Biochemist: The target is a PD(D/E)XK endonuclease domain-containing protein from Aeromonas, possibly just one domain of it.

Target sequence: MERDKKVALVTRLQGELLREHHTGHPEWYAEGLVASAFQGVLMTTNHRDYDLTCKRWGSVQVKSRVQGTDKTQNRTNYEKYLPGAFDHVAIILFETDYRLKAAVMLPCADVLSLRKAKGHVKFDDARKHPNAVDIQPDLLAVSGERHPVLEEAF

Starting minibinder: MSLIKQFFDLASDFISDEEKEVVRKVDDQVSRKRNGEPLSEIDEEEFHDGLRQFWRIMNKYLAVVRAQ

Backbone model:
Amino acid sequence: MERDKKVALVTRLQGELLREHHTGHPEWYAEGLVASAFQGVLMTTNHRDYDLTCKRWGSVQVKSRVQGTDKTQNRTNYEKYLPGAFDHVAIILFETDYRLKAAVMLPCADVLSLRKAKGHVKFDDARKHPNAVDIQPDLLAVSGERHPVLEEAF
Amino acid sequence: MSLIKQFFDLASDFISDEEKEVVRKVDDQVSRKRNGEPLSEIDEEEFHDGLRQFWRIMNKYLAVVRAQ
Repeated sequence: MERDKKVALVTRLQGELLREHHTGHPEWYAEGLVASAFQGVLMTTNHRDYDLTCKRWGSVQVKSRVQGTDKTQNRTNYEKYLPGAFDHVAIILFETDYRLKAAVMLPCADVLSLRKAKGHVKFDDARKHPNAVDIQPDLLAVSGERHPVLEEAF
Repeated sequence: MSLIKQFFDLASDFISDEEKEVVRKVDDQVSRKRNGEPLSEIDEEEFHDGLRQFWRIMNKYLAVVRAQ
């Protein structure tokens, strides 16, 4: 309980700073959320193929996008990854105000199989894949976006 | 009051004096912007770099919390 409040406070602060100052670091926020949700260990910034490891998903690459005006613009790139570069990818889609809109976990082989020209994968194609797991509830659980205790404190 | 001040109180035992100064400076800059005070006297590049450093500090603290 105390741990969950500490995580929620920090993730709320990070989300507020993104929304207020439009910092260029939504990817760092996304990685932190995934690590918090699944008890992951973040890799150093020098690591090439994945961003964290955790028990449930193994090695995880984290990709994030802020929602475009056209859903077809909601794409992430996998051109340079070889099979087995990571065990899973977490794909996070943010609203334009950096609130969580959607998030999926997908095996490496499946995301690589969806690649179009130049290595892009549309978010909707990843989300609809039979092996995709909706992880938005797990991320919201550690997020401070509407945490009841933090709302009471304010 | 501010989440930055609450973070400072929460994390103070786990961060260095240098890191505390980063947090204090960012808190001051954010508070001034929220109060409508212009940042014309503050280099926007310095503020952006301060936010980058603060982000690293926050993630360091989250790693401590997750290890508990």

Structural biologist: All the structures and binding effects here come from computation, and none has been measured.

Biochemist: What does Leu3Ile/Phe7Trp/Leu51Ile/Met58Arg do to the binder?

Structural biologist: In its first helix, Leu3 rests on target Arg12, Leu13 and Glu16, and Phe7 on target Val10 and Leu13. In its third, Leu51 grazes target Leu17, His21 and Thr23, while Met58 covers target Val10, Leu13 and Gln14. The mutant is predicted to bind far worse, with no reliable placement. Burying a charge and a larger ring against hydrophobic residues could be responsible.

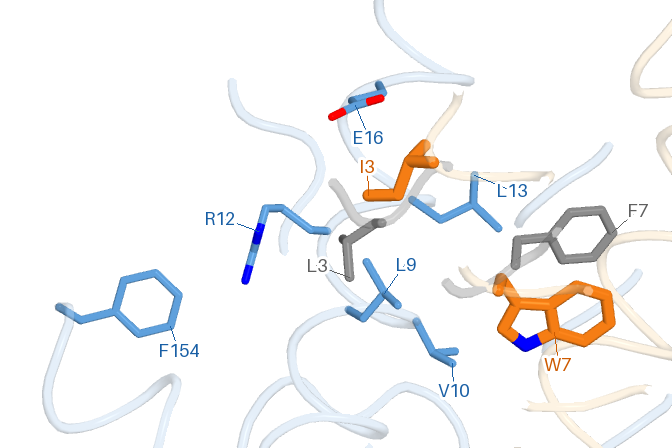
Leu3Ile and Phe7Trp near target Val10, Arg12, Leu13 and Glu16, with old side chains gray, new ones orange and target residues blue. Throughout, dashed lines are the polar contacts of just the one model drawn; the description keeps to bonds found in a majority of the models.

Biochemist: How about Leu3Phe/Ile4Arg/Leu51Val/Leu62Val?

Structural biologist: Besides Leu3 and Leu51, this changes Ile4, which touches target Leu13, and Leu62, which touches target Val7 and Val10. Predicted affinity falls. Phe3 moves to target Glu16 and Leu17, and Arg4 finds no steady partner. Val51 meets target Leu17 and Val62 keeps its partners, but binder Phe7 loses target Val10, suggesting that the first helix sits less well.

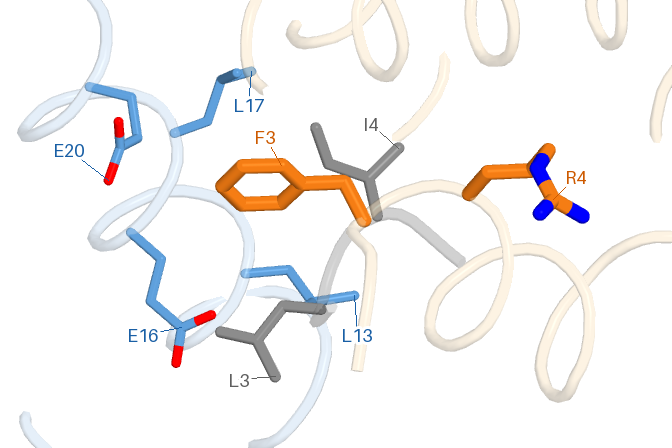
Leu3Phe and Ile4Arg near target Leu13, Glu16 and Leu17, with the old binder overlaid on the new pose.

Biochemist: And Lys60Gln alone?

Structural biologist: Lys60, in the third helix, has no stable contact with the target. The mutant ranks about the same. Gln60 makes none either, so the charge seems to matter little. The starting sequence remains the working design.

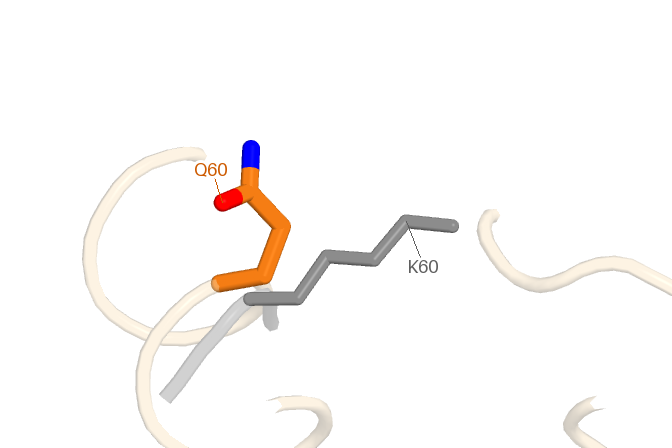
Lys60Gln, with no target residue close enough to draw.

Biochemist: What happens with Lys33Val/Trp55Asn/Arg66Met?

Structural biologist: Lys33, in the second helix, touches target His21. In the third, Trp55 spans target Gln14, Leu17, Leu18, Trp28 and Tyr29, while Arg66 lies against target Ala35 and hydrogen-bonds to Ser36. This mutant is predicted to bind worse. The pose shifts, although Val33 keeps its partner. Asn55 hydrogen-bonds to target Gln14 and the Trp28 backbone but leaves the leucines, and Met66 loses the hydrogen bond. The new polar contacts probably cannot repay those losses.

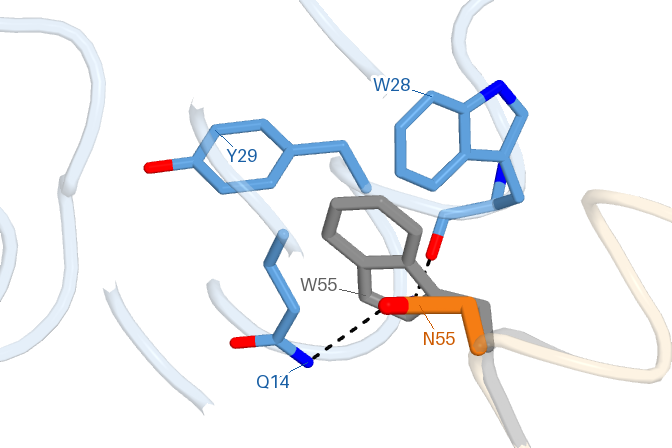
Trp55Asn near target Gln14, Trp28 and Tyr29, with the old binder overlaid on the new pose.

Biochemist: What about His48Gln/Gly50Leu/Trp55Phe?

Structural biologist: All lie in the third helix, where only Trp55 of the three steadily engages the target. Predicted affinity rises, and this becomes the working design. Phe55 keeps target Gln14, Leu17 and Leu18 and adds Gly24 and His25. Gln48 hydrogen-bonds to target Thr23. Leu50 makes no lasting contact, though replacing glycine may steady the helix. Any of these could contribute.

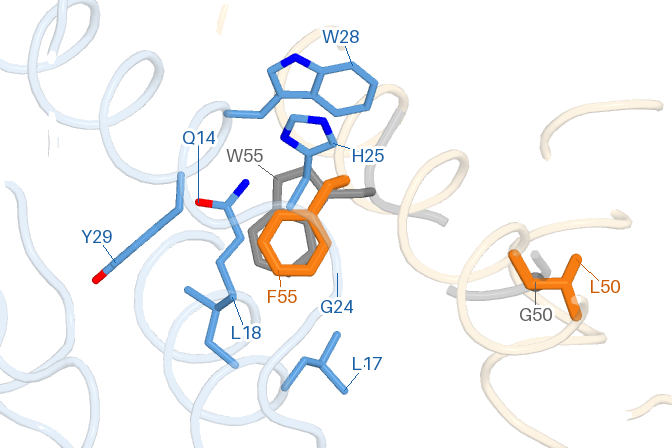
Trp55Phe and Gly50Leu, with target Gln14, Leu17, Leu18, Gly24, His25 and Trp28.

Biochemist: From there, how does Gln48Asn/Arg52Lys/Asn59Asp/Arg66Lys fare?

Structural biologist: Gln48 bonds to target Thr23, and Arg52 rests on target His25. Asn59 hydrogen-bonds to target Gln14 and the Trp28 backbone, and Arg66 to target Ser36 and the Gly40 backbone. The combination is computed to be unfavorable. All those hydrogen bonds disappear, and Lys52 only brushes target Thr23. Similar side chains apparently lack the necessary reach or donor groups.

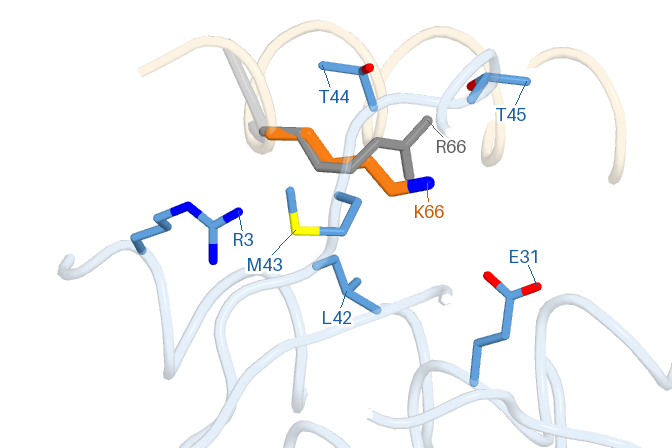
Arg66Lys near target Glu31 and Leu42, with the old binder overlaid on the new pose.

Biochemist: What does Glu19Met do?

Structural biologist: Glu19 sits in the second helix without a steady target partner. The mutant ranks worse. Met19 has no partner either, and binder Leu51 loses target Leu17, but the contacts offer no clear explanation.

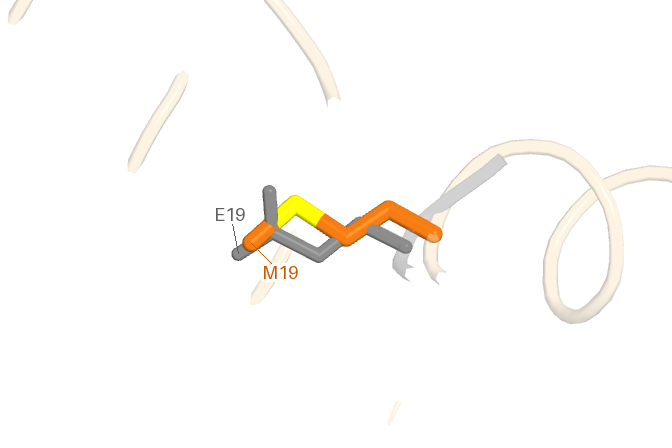
Glu19Met, with no target residue within drawing range.

Biochemist: And Val30Ile/Arg56Val/Met58Phe?

Structural biologist: Val30, in the second helix, touches target Leu17, Arg56 lies on target Trp28, and Met58 covers target Val10, Leu13 and Gln14. Predicted affinity falls sharply. Ile30 switches to target His21, Val56 loses contact, and Phe58 adds target Leu17. Meanwhile binder Ile4 loses target Leu13 and Phe7 loses target Val10, so the extra bulk may displace the first helix.

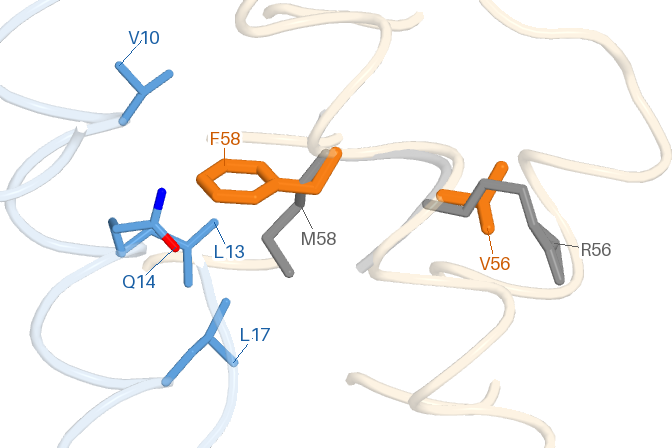
Met58Phe and Arg56Val, with target Val10, Leu13, Gln14 and Leu17 and the old binder overlaid on the new pose.

Biochemist: How does Leu10Met/Arg52Leu/Arg56Ser compare?

Structural biologist: Leu10, in the first helix, meets target Lys6 and Leu9, while the arginines lie against target His25 and Trp28. It is predicted to bind worse. Met10 keeps its partners and Leu52 touches both rings, but Ser56 hardly reaches target Trp28. Long arginines may suit these aromatic surfaces better.

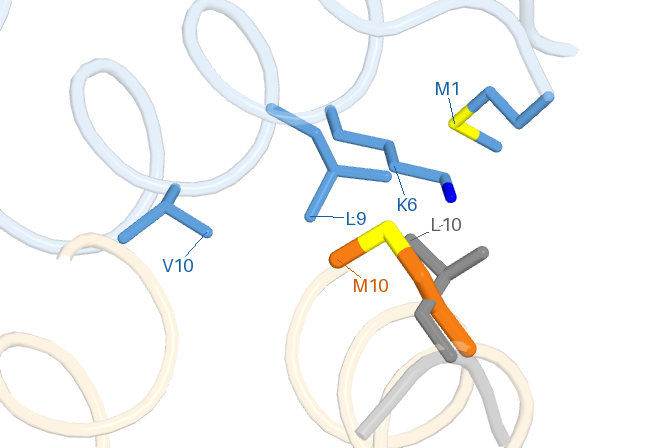
Leu10Met near target Met1, Lys6, Leu9 and Val10.

Biochemist: What about Phe47Ser/Phe54Trp/Asn59Met/Arg66Trp?

Structural biologist: In the third helix, Phe47 rests on target His21 and Phe54 on target Leu13 and Leu17, while Asn59 and Arg66 supply hydrogen bonds. The mutant ranks far worse. No dependable pose emerges, perhaps because it removes one ring, enlarges another and replaces both polar anchors.

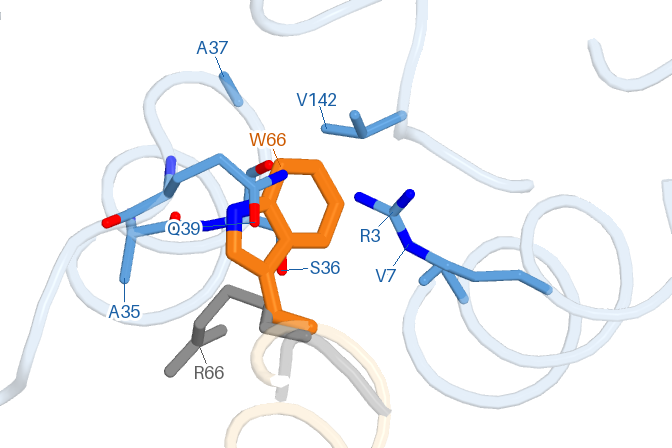
Arg66Trp near target Ala35, Ser36 and Gln39, with the mutant overlaid on the earlier design's pose.

Biochemist: And Lys5Gln/Asp9Ala/Leu10Ala/Glu18Asp?

Structural biologist: Of these residues in the first two helices, only Leu10 holds steady contacts, with target Lys6 and Leu9. Predicted affinity drops. Ala10 just grazes target Leu9 and the others remain unengaged, so lost hydrophobic coverage is a plausible cause.

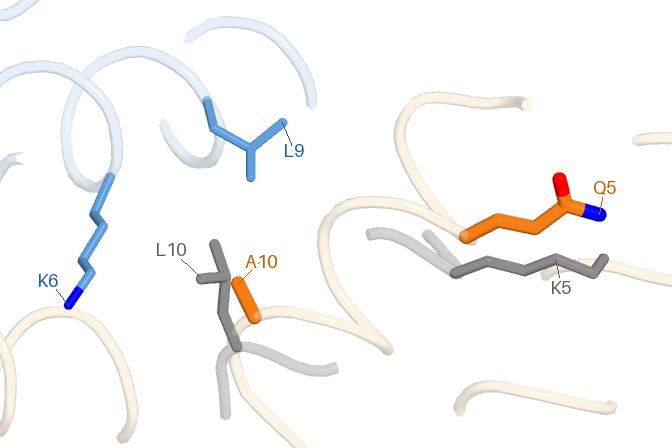
Leu10Ala and Lys5Gln, with target Lys6 and Leu9.

Biochemist: What does Ile4Thr do?

Structural biologist: Ile4 sits against target Leu13. The mutation is computed to be favorable and joins the working design. Thr4 only skims that leucine, and binder Lys33 loses target His21, so the contacts do not account for the gain.

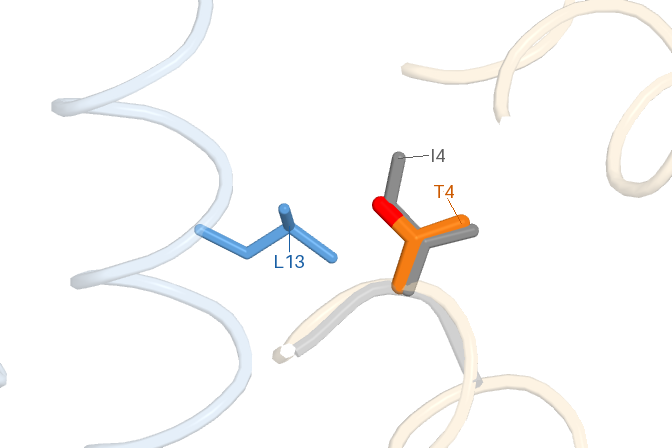
Ile4Thr beside target Leu13.

Biochemist: And Thr4Asp?

Structural biologist: Thr4 has just that light contact with target Leu13. The mutant is predicted to bind much worse. Asp4 makes no steady contact, and a charge may be costly so near the target's leucines. That would also fit the earlier arginine, though it came with other mutations. Thr4 stays.

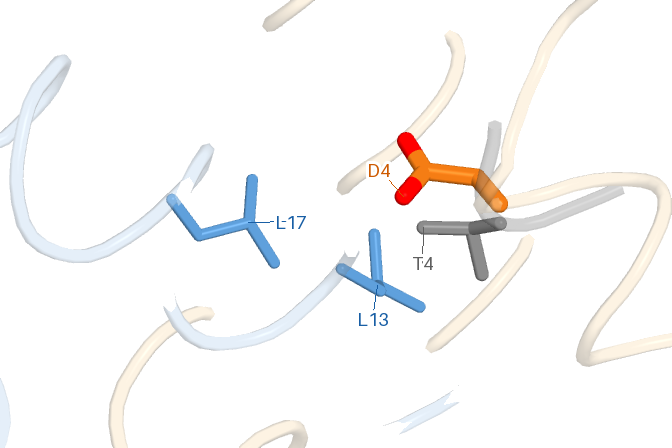
Thr4Asp near target Leu13 and Leu17.

Biochemist: How about Glu19Met/Pro38Thr/Glu45Arg/Lys60Gln?

Structural biologist: None steadily touches the target: Glu19 is in the second helix, Pro38 in a loop, and the others in the third helix. The mutant ranks better and becomes the working design. The new residues make no steady contacts either, while binder Lys33 regains target His21 and Leu51 loses it. The reason is unclear. Alone, in earlier backgrounds, Glu19Met ranks worse and Lys60Gln is neutral, so the untested pair or the context may matter.

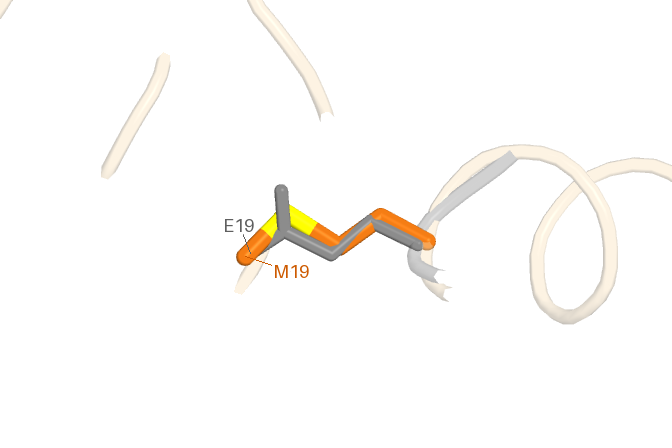
Glu19Met, with no target residue near enough to show.

Biochemist: What happens with Leu3Ile/Phe7Met/Arg56Lys/Arg66Lys?

Structural biologist: Leu3 now touches target Arg12, Leu13 and Phe154, and Phe7 covers target Val10 and Leu13. Arg56 lies on target Trp28, and Arg66 bonds to target Ser36 and Gly40. Predicted affinity falls steeply. Lys56 keeps its partner, but Ile3 and Met7 only brush the target, and Lys66 trades its hydrogen bonds for a faint contact with target Arg3. Both ends of the binder appear to loosen.

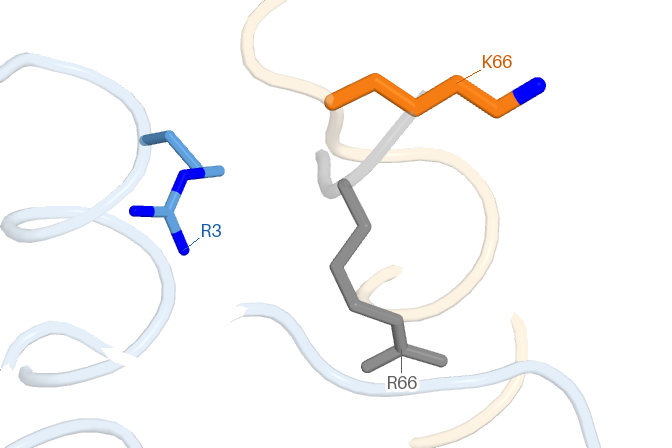
Arg66Lys near target Arg3, with the old binder overlaid on the new pose.

Biochemist: And Leu3Met/Phe7Asn/Asn59Leu?

Structural biologist: Leu3 and Phe7 flank target Leu13, while Asn59 bonds to target Gln14 and the Trp28 backbone and touches Leu42. The combination is computed to be highly unfavorable, and its placement is uncertain. It puts a polar group on a hydrophobic patch and a leucine where hydrogen bonds form, either of which could hurt.

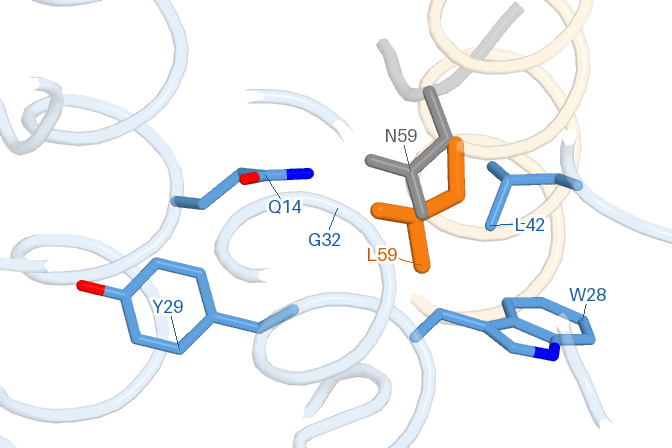
Asn59Leu near target Gln14, Trp28 and Leu42, with the mutant overlaid on the earlier design's pose.

Biochemist: What does Val65Ala do?

Structural biologist: Val65, near the end of the third helix, nestles against target Arg3 and Lys6. The mutant ranks far worse. Ala65 scarcely reaches target Arg3 and loses Lys6, suggesting that valine's methyl groups usefully cover the carbon stems of those charged side chains.

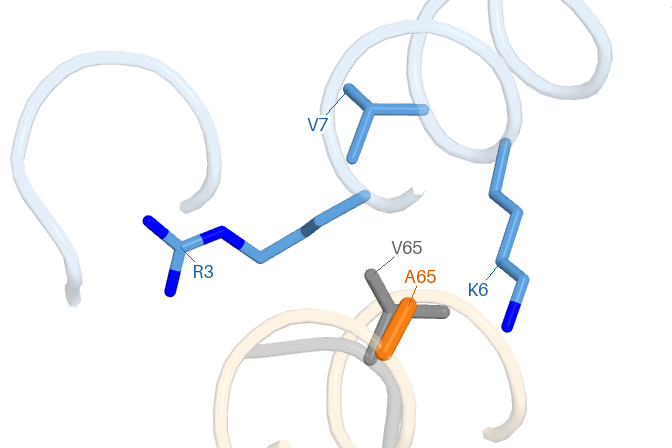
Val65Ala beside target Arg3, Lys6 and Val7.

Biochemist: Which design comes out best overall?

Structural biologist: The one carrying Ile4Thr/Glu19Met/Pro38Thr/Glu45Arg/His48Gln/Gly50Leu/Trp55Phe/Lys60Gln. It is predicted to bind far better than the start, with a confidently modelled interface.

Final sequence: MSLTKQFFDLASDFISDEMKEVVRKVDDQVSRKRNGETLSEIDEREFQDLLRQFFRIMNQYLAVVRAQ

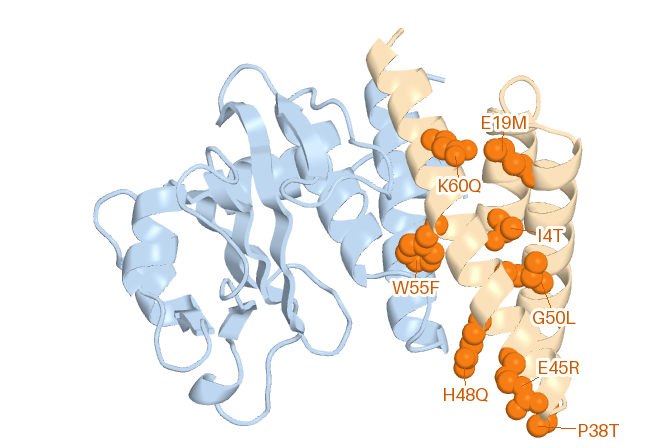
The final complex, with the target pale blue, the binder pale orange and side chains that differ from the start as orange spheres.

Biochemist: So what does this target want from a binder?

Structural biologist: The predictions favor fitted hydrophobic side chains along the target helix bearing Val10, Leu13 and Leu17. Binder Leu3, Phe7, Leu10, Leu51, Phe54, Met58 and Leu62 line that helix, with Phe55 reaching the adjoining loop, Phe47 on target His21, and Val65 against target Arg3 and Lys6.

Around this core, they favor binder Asn59 and Arg66 for hydrogen bonds, Arg52 and Arg56 against target His25 and Trp28, Gln48 beside target Thr23, and Arg34 in a salt bridge with target Glu20. Binder position 4 does best with small, uncharged threonine.

They disfavor a charge at binder position 4 and shrinking Val65, both seen in single mutations. Less certainly, because the evidence comes from combinations, they disfavor replacing Leu3 or Phe7, putting charge or bulk at 58, putting a small polar residue at 55, and swapping Arg66 even for lysine.